Minibinder variants against a FAS1-like dehydratase domain

The target was a FAS1-like dehydratase domain-containing protein from Actinomycetes, possibly a single domain of it. Its site combined an exposed strand edge with a neighbouring, largely hydrophobic patch of helices and loops.

Target sequence: MTGSPAPDVDLDSGQPWEVVVERGKIAEFAEAMLSDDPAYRGPGAIIPPTFLTSAARWAPPGVRVSVGFDRKRLLHGEQEYTFHGDLPAEGDVLTAVERVVDRFSKPGKRGGTMRFATVVTEYRNAAGELIAEAKATFIETAAKR

Starting 71-residue minibinder: GKVVDVEAIAEEYKRIYGVENPSPLSPYAMLAAVEKALDLEELRDHLRVKSIRVRRGRDGRLSAEVELEPQ

In silico complex, binder last:
């Protein structure tokens, strides 16, 4: 499922993929941040709150949405994480699904078109409960001239 | 929520980790921004993170808002 401009569709959905919360990846993330927080290590390690976006890079090809913006004019305008209870912990197996939930365009101040897209990733546990959400707002700036 | 000067945090992050020009919304930069605004390790005994929102303002600076709730 691509993030192509299709303004009349409901929600564009990618395909689900598995995210395994691995103790080693949590520790590597924490080490890269020079964090000595014991919550990120050992049995029961919890994720750092921004961790899930980094783990999502392990998605198989073709399961994630694409918004189709020119990378040279792409801004990551906003990122939000929401947790419905405790943070995921090592050993958790989550199912992630991405959807494009909004798209619109505006004229640029100096001509051209600005495009906006909002992508939500929902993370659910094996029981189907929503555990976490990541919402990203992307902006394609208007081409100058 | 709290507003954090992420440019200052990105420079400190670069100094500590040796990363040139990190993405302003990379998961590492966002965590660094949160940790500079709040001592998560100290808070965790009583509070947990409910949401984190990082926005890019018109001046190109980033701000972070963190919502906490009791454990």

At the start, binder K50, I52, V54 and R56 paired through their backbones with target F83, Y81, Q79 and G77, while the binder's helices covered target F29, A32, M33 and L34. Every structure and binding effect here came from computation, and none was measured. Mutations were always made in the binder, on the parent sequence, meaning the best design up to that point.

1. Relative to the parent sequence, Y17->F + S51->R did not appreciably alter the predicted association. Binder position 17 left target A32 and L34 for E28. Binder S51 had only grazed the target, whereas arginine formed a salt bridge with target E80. The new charge pair brought no net benefit in this combination, and neither mutation was kept.

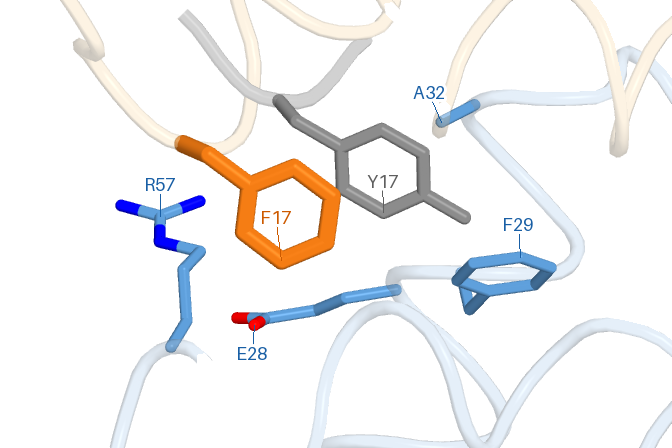
Y17->F near target E28, F29, A32 and R57, with the old binder laid onto the new pose (old side chain gray, new orange, target residues blue). Dashes in these pictures mark polar contacts in a single prediction; the discussion ignores those that don't recur across predictions.

2. The L25->T + S51->Y substitutions were about neutral for predicted affinity. Binder L25 had rested against target H76 and E78, but the shorter threonine found no lasting partner. The tyrosine lay against target E80, and in a shifted pose binder R55 paired with target E78. Gains and losses may have cancelled, and the parent sequence stayed.

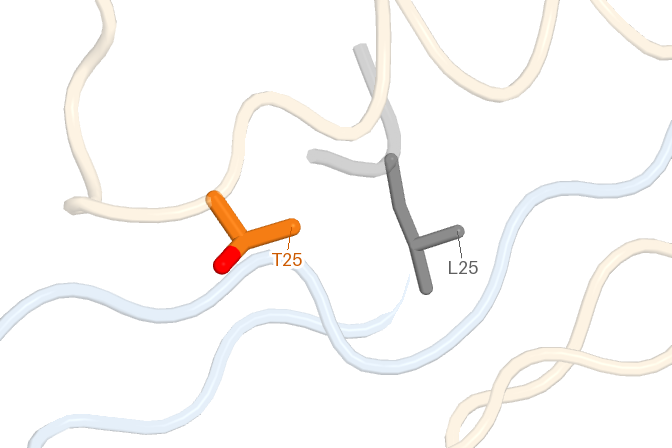
L25->T, with the old binder laid onto the new pose and no target residue near enough to draw.

3. The R48->Y + S51->E variant was one to drop, predicted to bind far worse. Binder R48 had touched target G85 and formed a salt bridge with D86, but the variant could not be placed reliably. Removing a positive charge while adding a negative one near target E80 plausibly suited this acidic edge poorly, though neither mutation was tested alone.

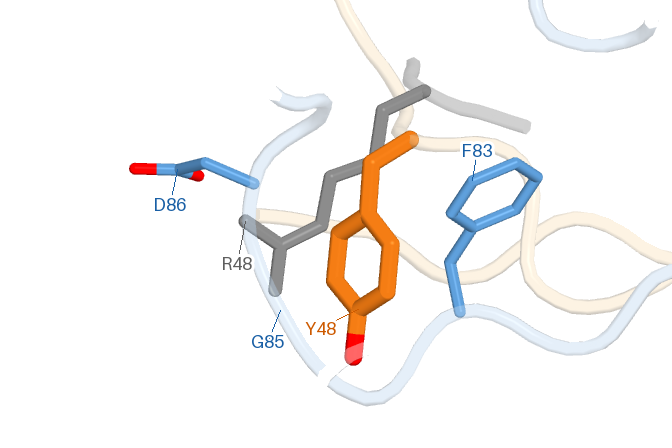
R48->Y beside target F83, G85 and D86.

4. Judged against the parent sequence, the modelled hold of V54->A + R56->Y was neither firmer nor looser. The pose moved, yet both positions kept their backbone hydrogen bonds, to target Q79 and G77 respectively. Strand pairing uses main-chain atoms, which probably explained the tolerance. Neither mutation went forward.

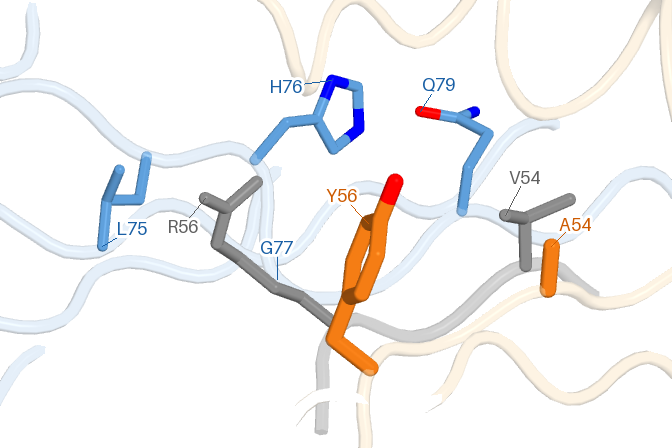
V54->A + R56->Y alongside target L75, H76, G77 and Q79.

5. In the computed complex, A32->L was an affinity-neutral change. The binder's alanine had touched only target M33, and leucine reached target F29 and A32 as well. However, the binder shifted and its R44 lost target I46, perhaps offsetting the extra hydrophobic contact. Alanine was retained.

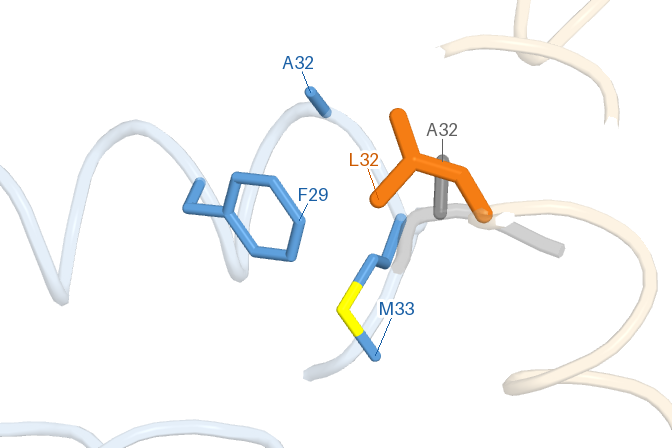
A32->L with target F29, A32 and M33, the old binder superimposed on the new pose.

6. The L25->Y + E35->L variant looked like neither a better nor a worse binder in the prediction, and was set aside. Tyrosine gave up the contacts binder L25 had made with target H76 and E78. Binder E35 had merely brushed target S35 and Y40, and leucine engaged nothing steadily. The shifted pose brought binder I9 onto target L34, possibly compensating.

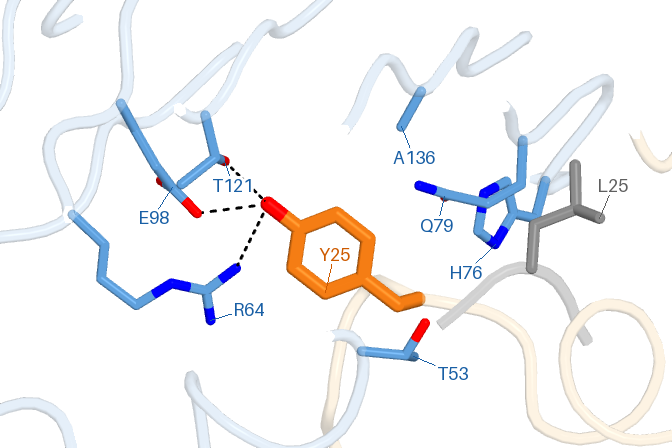
L25->Y among target T53, R64, H76 and Q79, the old binder superimposed on the new pose.

7. Relative to the parent sequence, P27->I + Q71->R strengthened the predicted association, and both were carried forward. Binder P27 had sat against target F29, T50 and S54, whereas isoleucine had no stable contact in the rearranged complex. At the previously unengaged C-terminus, arginine formed a salt bridge with target D86, and binder I9 settled onto target M33 and L34. Either the charge pair or the repositioning could have been responsible.

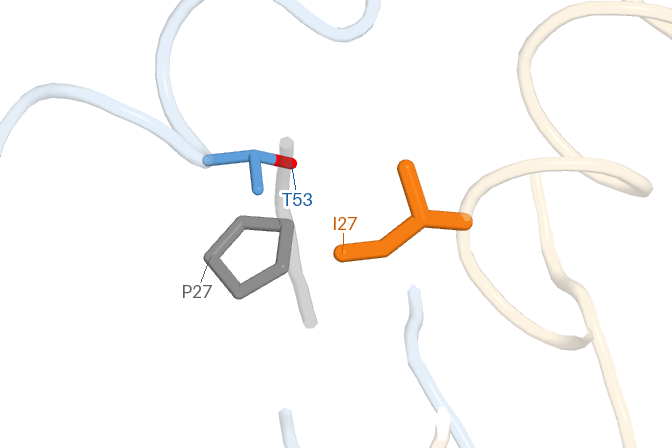
P27->I near target T53, with the old binder laid onto the new pose.

8. The R44->F + I52->R substitutions sharply reduced predicted affinity and were discarded. Binder R44 had paired with target D37 and touched I46, while the backbone of binder I52 had bonded to target Y81. No trustworthy pose emerged. Phenylalanine could not keep the salt bridge, and arginine may have forced a charge into the largely nonpolar surroundings of target P49 and Y81.

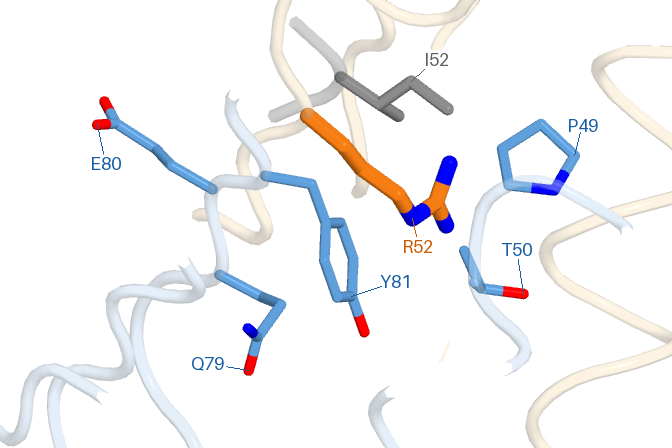
I52->R with target P49, T50, Q79, E80 and Y81.

9. The S51->M + I52->H variant was also a drop, with far worse computed binding and no dependable placement. Binder S51 had only skimmed the target strand, while I52 had paired with target Y81. Since position 51 had accepted large residues in trials 1 and 2, a polar group at 52 was the likelier cause, although this was not isolated.

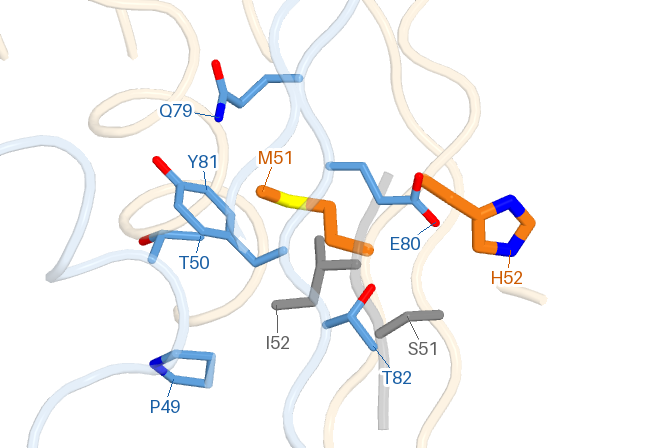
S51->M + I52->H laid onto the earlier design's pose, near target P49, T50 and Q79 through T82.

10. Judged against the parent sequence, the predicted hold of V54->R was much looser, so valine stayed. Its backbone had bonded to target Q79, and with arginine the binder's position became uncertain. Alanine had been tolerated here in trial 4, suggesting that a small side chain fitted where a long, charged one disrupted the strand pairing.

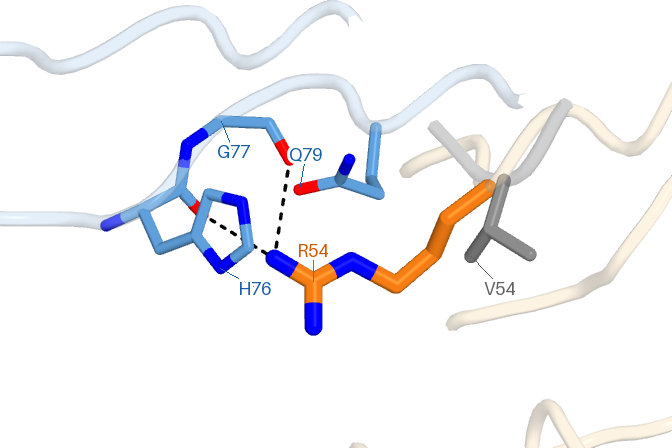
V54->R beside target H76, G77 and Q79.

11. In the modelled complex, P24->T was a strongly affinity-enhancing change, and it joined the parent sequence. Proline had made no lasting contact, whereas threonine, with its hydroxyl and methyl groups, both hydrogen-bonded to target H76 and nestled against it. Nearby, binder N21 gained a hydrogen bond to the backbone of target L74, and binder S23 met target L75. Removing the rigid proline may have let this whole segment settle.

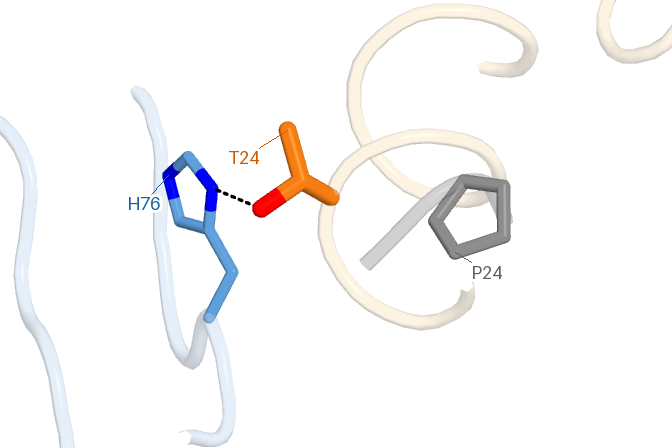
P24->T next to target H76.

12. The E12->D + S23->R variant looked like a worse binder than the parent sequence in the prediction, and was not kept. The shorter aspartate escaped the like charge of target E31 but lost target L34. Arginine still touched target L75, but bonded to the backbone of target L74 where serine had bonded to that of H76. Binder R15 also lost its salt bridge with target E31. Either mutation could have carried the cost.

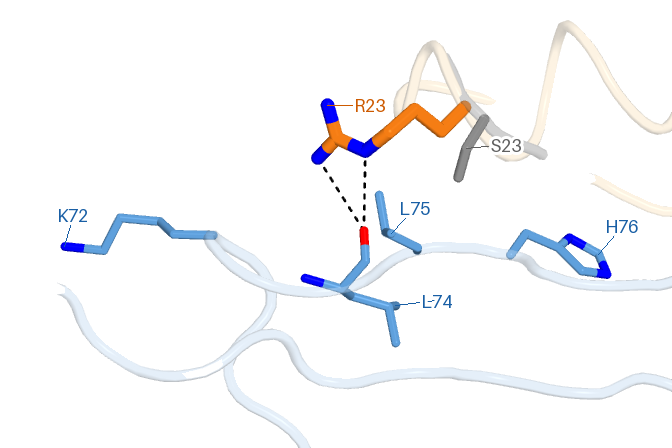
S23->R with target K72, L74, L75 and H76.

13. Relative to the parent sequence, R48->H + V49->F left the computed association about the same, and neither was adopted. Histidine lost the salt bridge to target D86, while phenylalanine covered target P49 and F83 as valine had. That bridge seemed dispensable here, perhaps because binder R71 could also pair with target D86, or because the larger ring compensated.

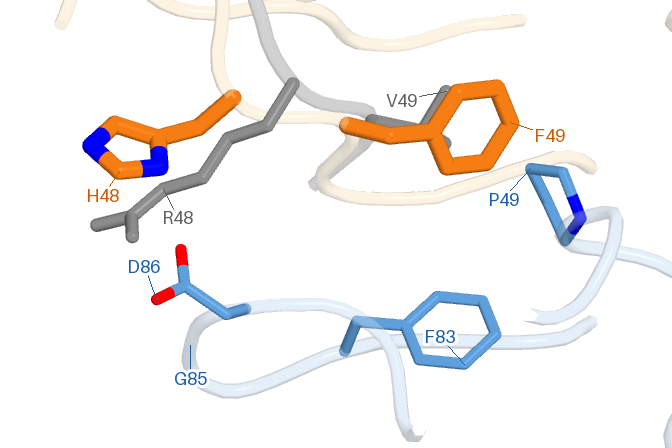
R48->H + V49->F near target P49, F83, G85 and D86.

14. The Y17->L substitution was neutral with respect to predicted affinity. By then the binder's tyrosine spanned target E28, F29, A32, S54 and R57, of which leucine kept only F29 and S54. Binder I16 also moved against target F29, so hydrophobic cover there may have been sufficient. Tyrosine remained.

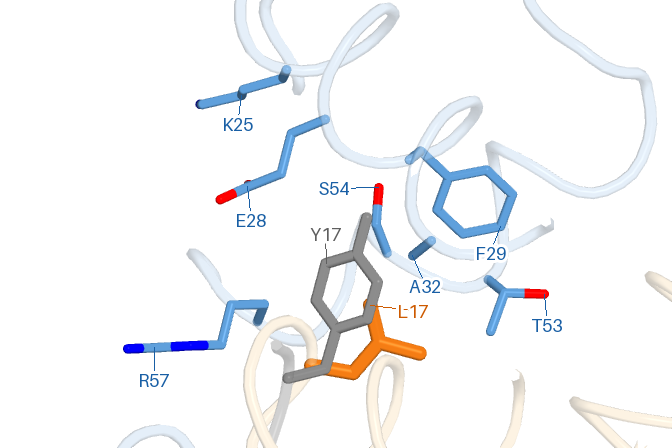
Y17->L among target E28, F29, A32, S54 and R57.

15. The N21->L variant was one to drop, as it was expected to bind far worse. Asparagine had hydrogen-bonded to the backbone of target L74, which a leucine side chain cannot do. The pose shifted, pulling binder Y13 and Y17 off target F29 and binder I9 off target M33. This loop residue therefore appeared to help position the first helix.

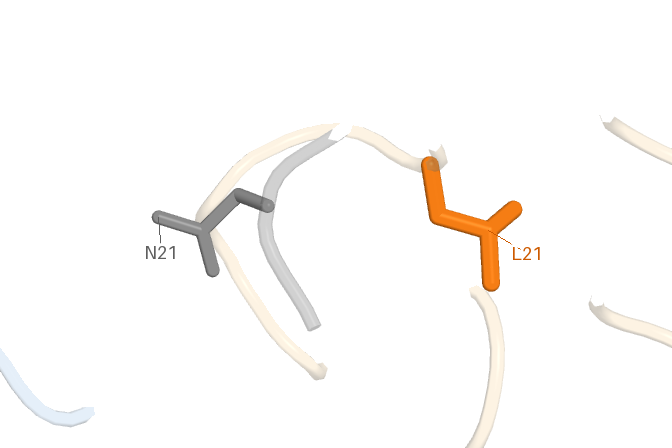
N21->L, with the old binder laid onto the new pose and no target residue within drawing range.

16. Judged against the parent sequence, the modelled hold of E35->S + L40->P was firmer, and both were kept. Serine preserved the glutamate's hydrogen bonds to target T50 and its contacts with M33 and P48, without bringing a charge to that mostly nonpolar patch. Binder L40 had lacked a steady partner, whereas proline tucked against target A39, Y40 and I46. Binder L43 and I52 also reached target P49. Either mutation might have supplied the gain.

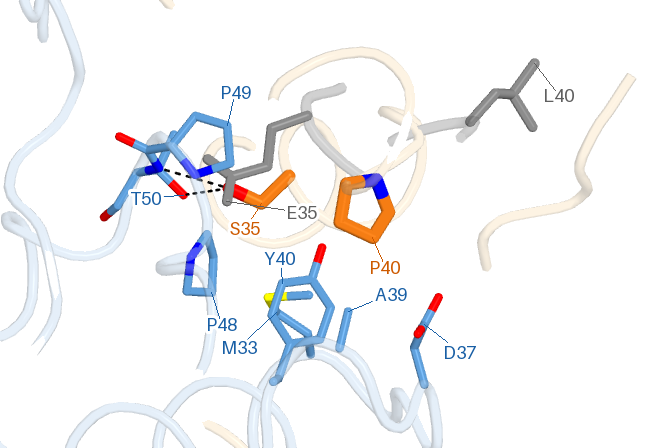
E35->S + L40->P with target M33, A39, Y40, P48, P49 and T50.

17. In the predicted complex, I9->F was an affinity-neutral change and was not retained. Phenylalanine lay on target M33 and L34 just as isoleucine had, with small contact trades elsewhere. Isoleucine apparently already provided enough hydrophobic surface.

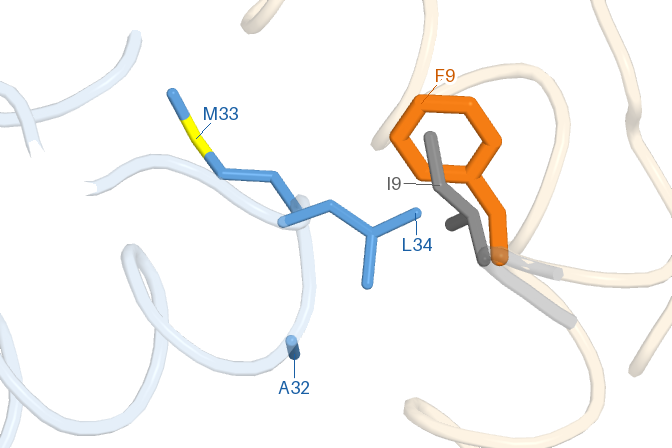
I9->F beside target A32, M33 and L34.

The best design overall came from trial 16. It carried P24->T + P27->I + E35->S + L40->P + Q71->R and was predicted to bind far better than the start, with a confidently modelled interface.

Final sequence: GKVVDVEAIAEEYKRIYGVENPSTLSIYAMLAAVSKALDPEELRDHLRVKSIRVRRGRDGRLSAEVELEPR

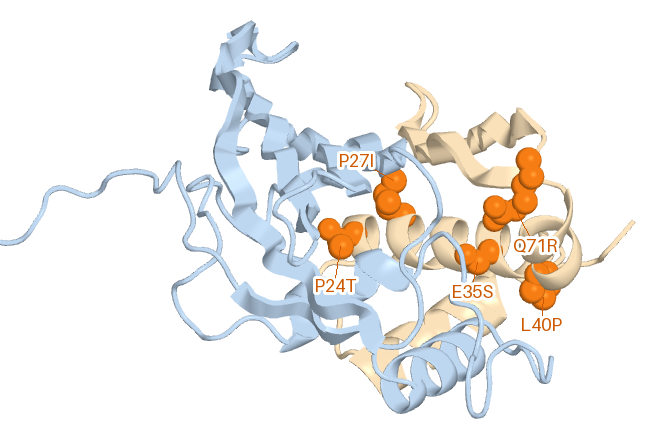
The whole final complex, with the target pale blue, the binder pale orange and side chains that differ from the start as orange spheres.

The predictions favored a binder strand, through positions 50, 52, 54 and 56, paired with the target edge from G77 to F83. They preferred isoleucine at 52 and a small nonpolar residue at 54, with binder arginines at 48, 53, 55 and 71 meeting target E78 and D86. The clearest single gain was threonine at binder 24 against target H76, next to a serine at 23 that bonded to the target backbone.

Across the helical patch, the favored design placed hydrophobic or aromatic side chains at binder 9, 13, 16 and 17 over target F29 and A32 through L34. Binder L31 and a small hydroxyl residue at 35 engaged target T50, and proline at 40 met target A39, Y40 and I46. Extra bulk at binder 9 or 32 added nothing. The predictions argued against arginine at binder 54 and against leucine in place of binder N21, even though that asparagine had no steady target contact in the final model. Less certainly, because they came in paired mutations, they also disfavored polar or charged residues at binder 52 and added negative charge facing the target's acidic strand.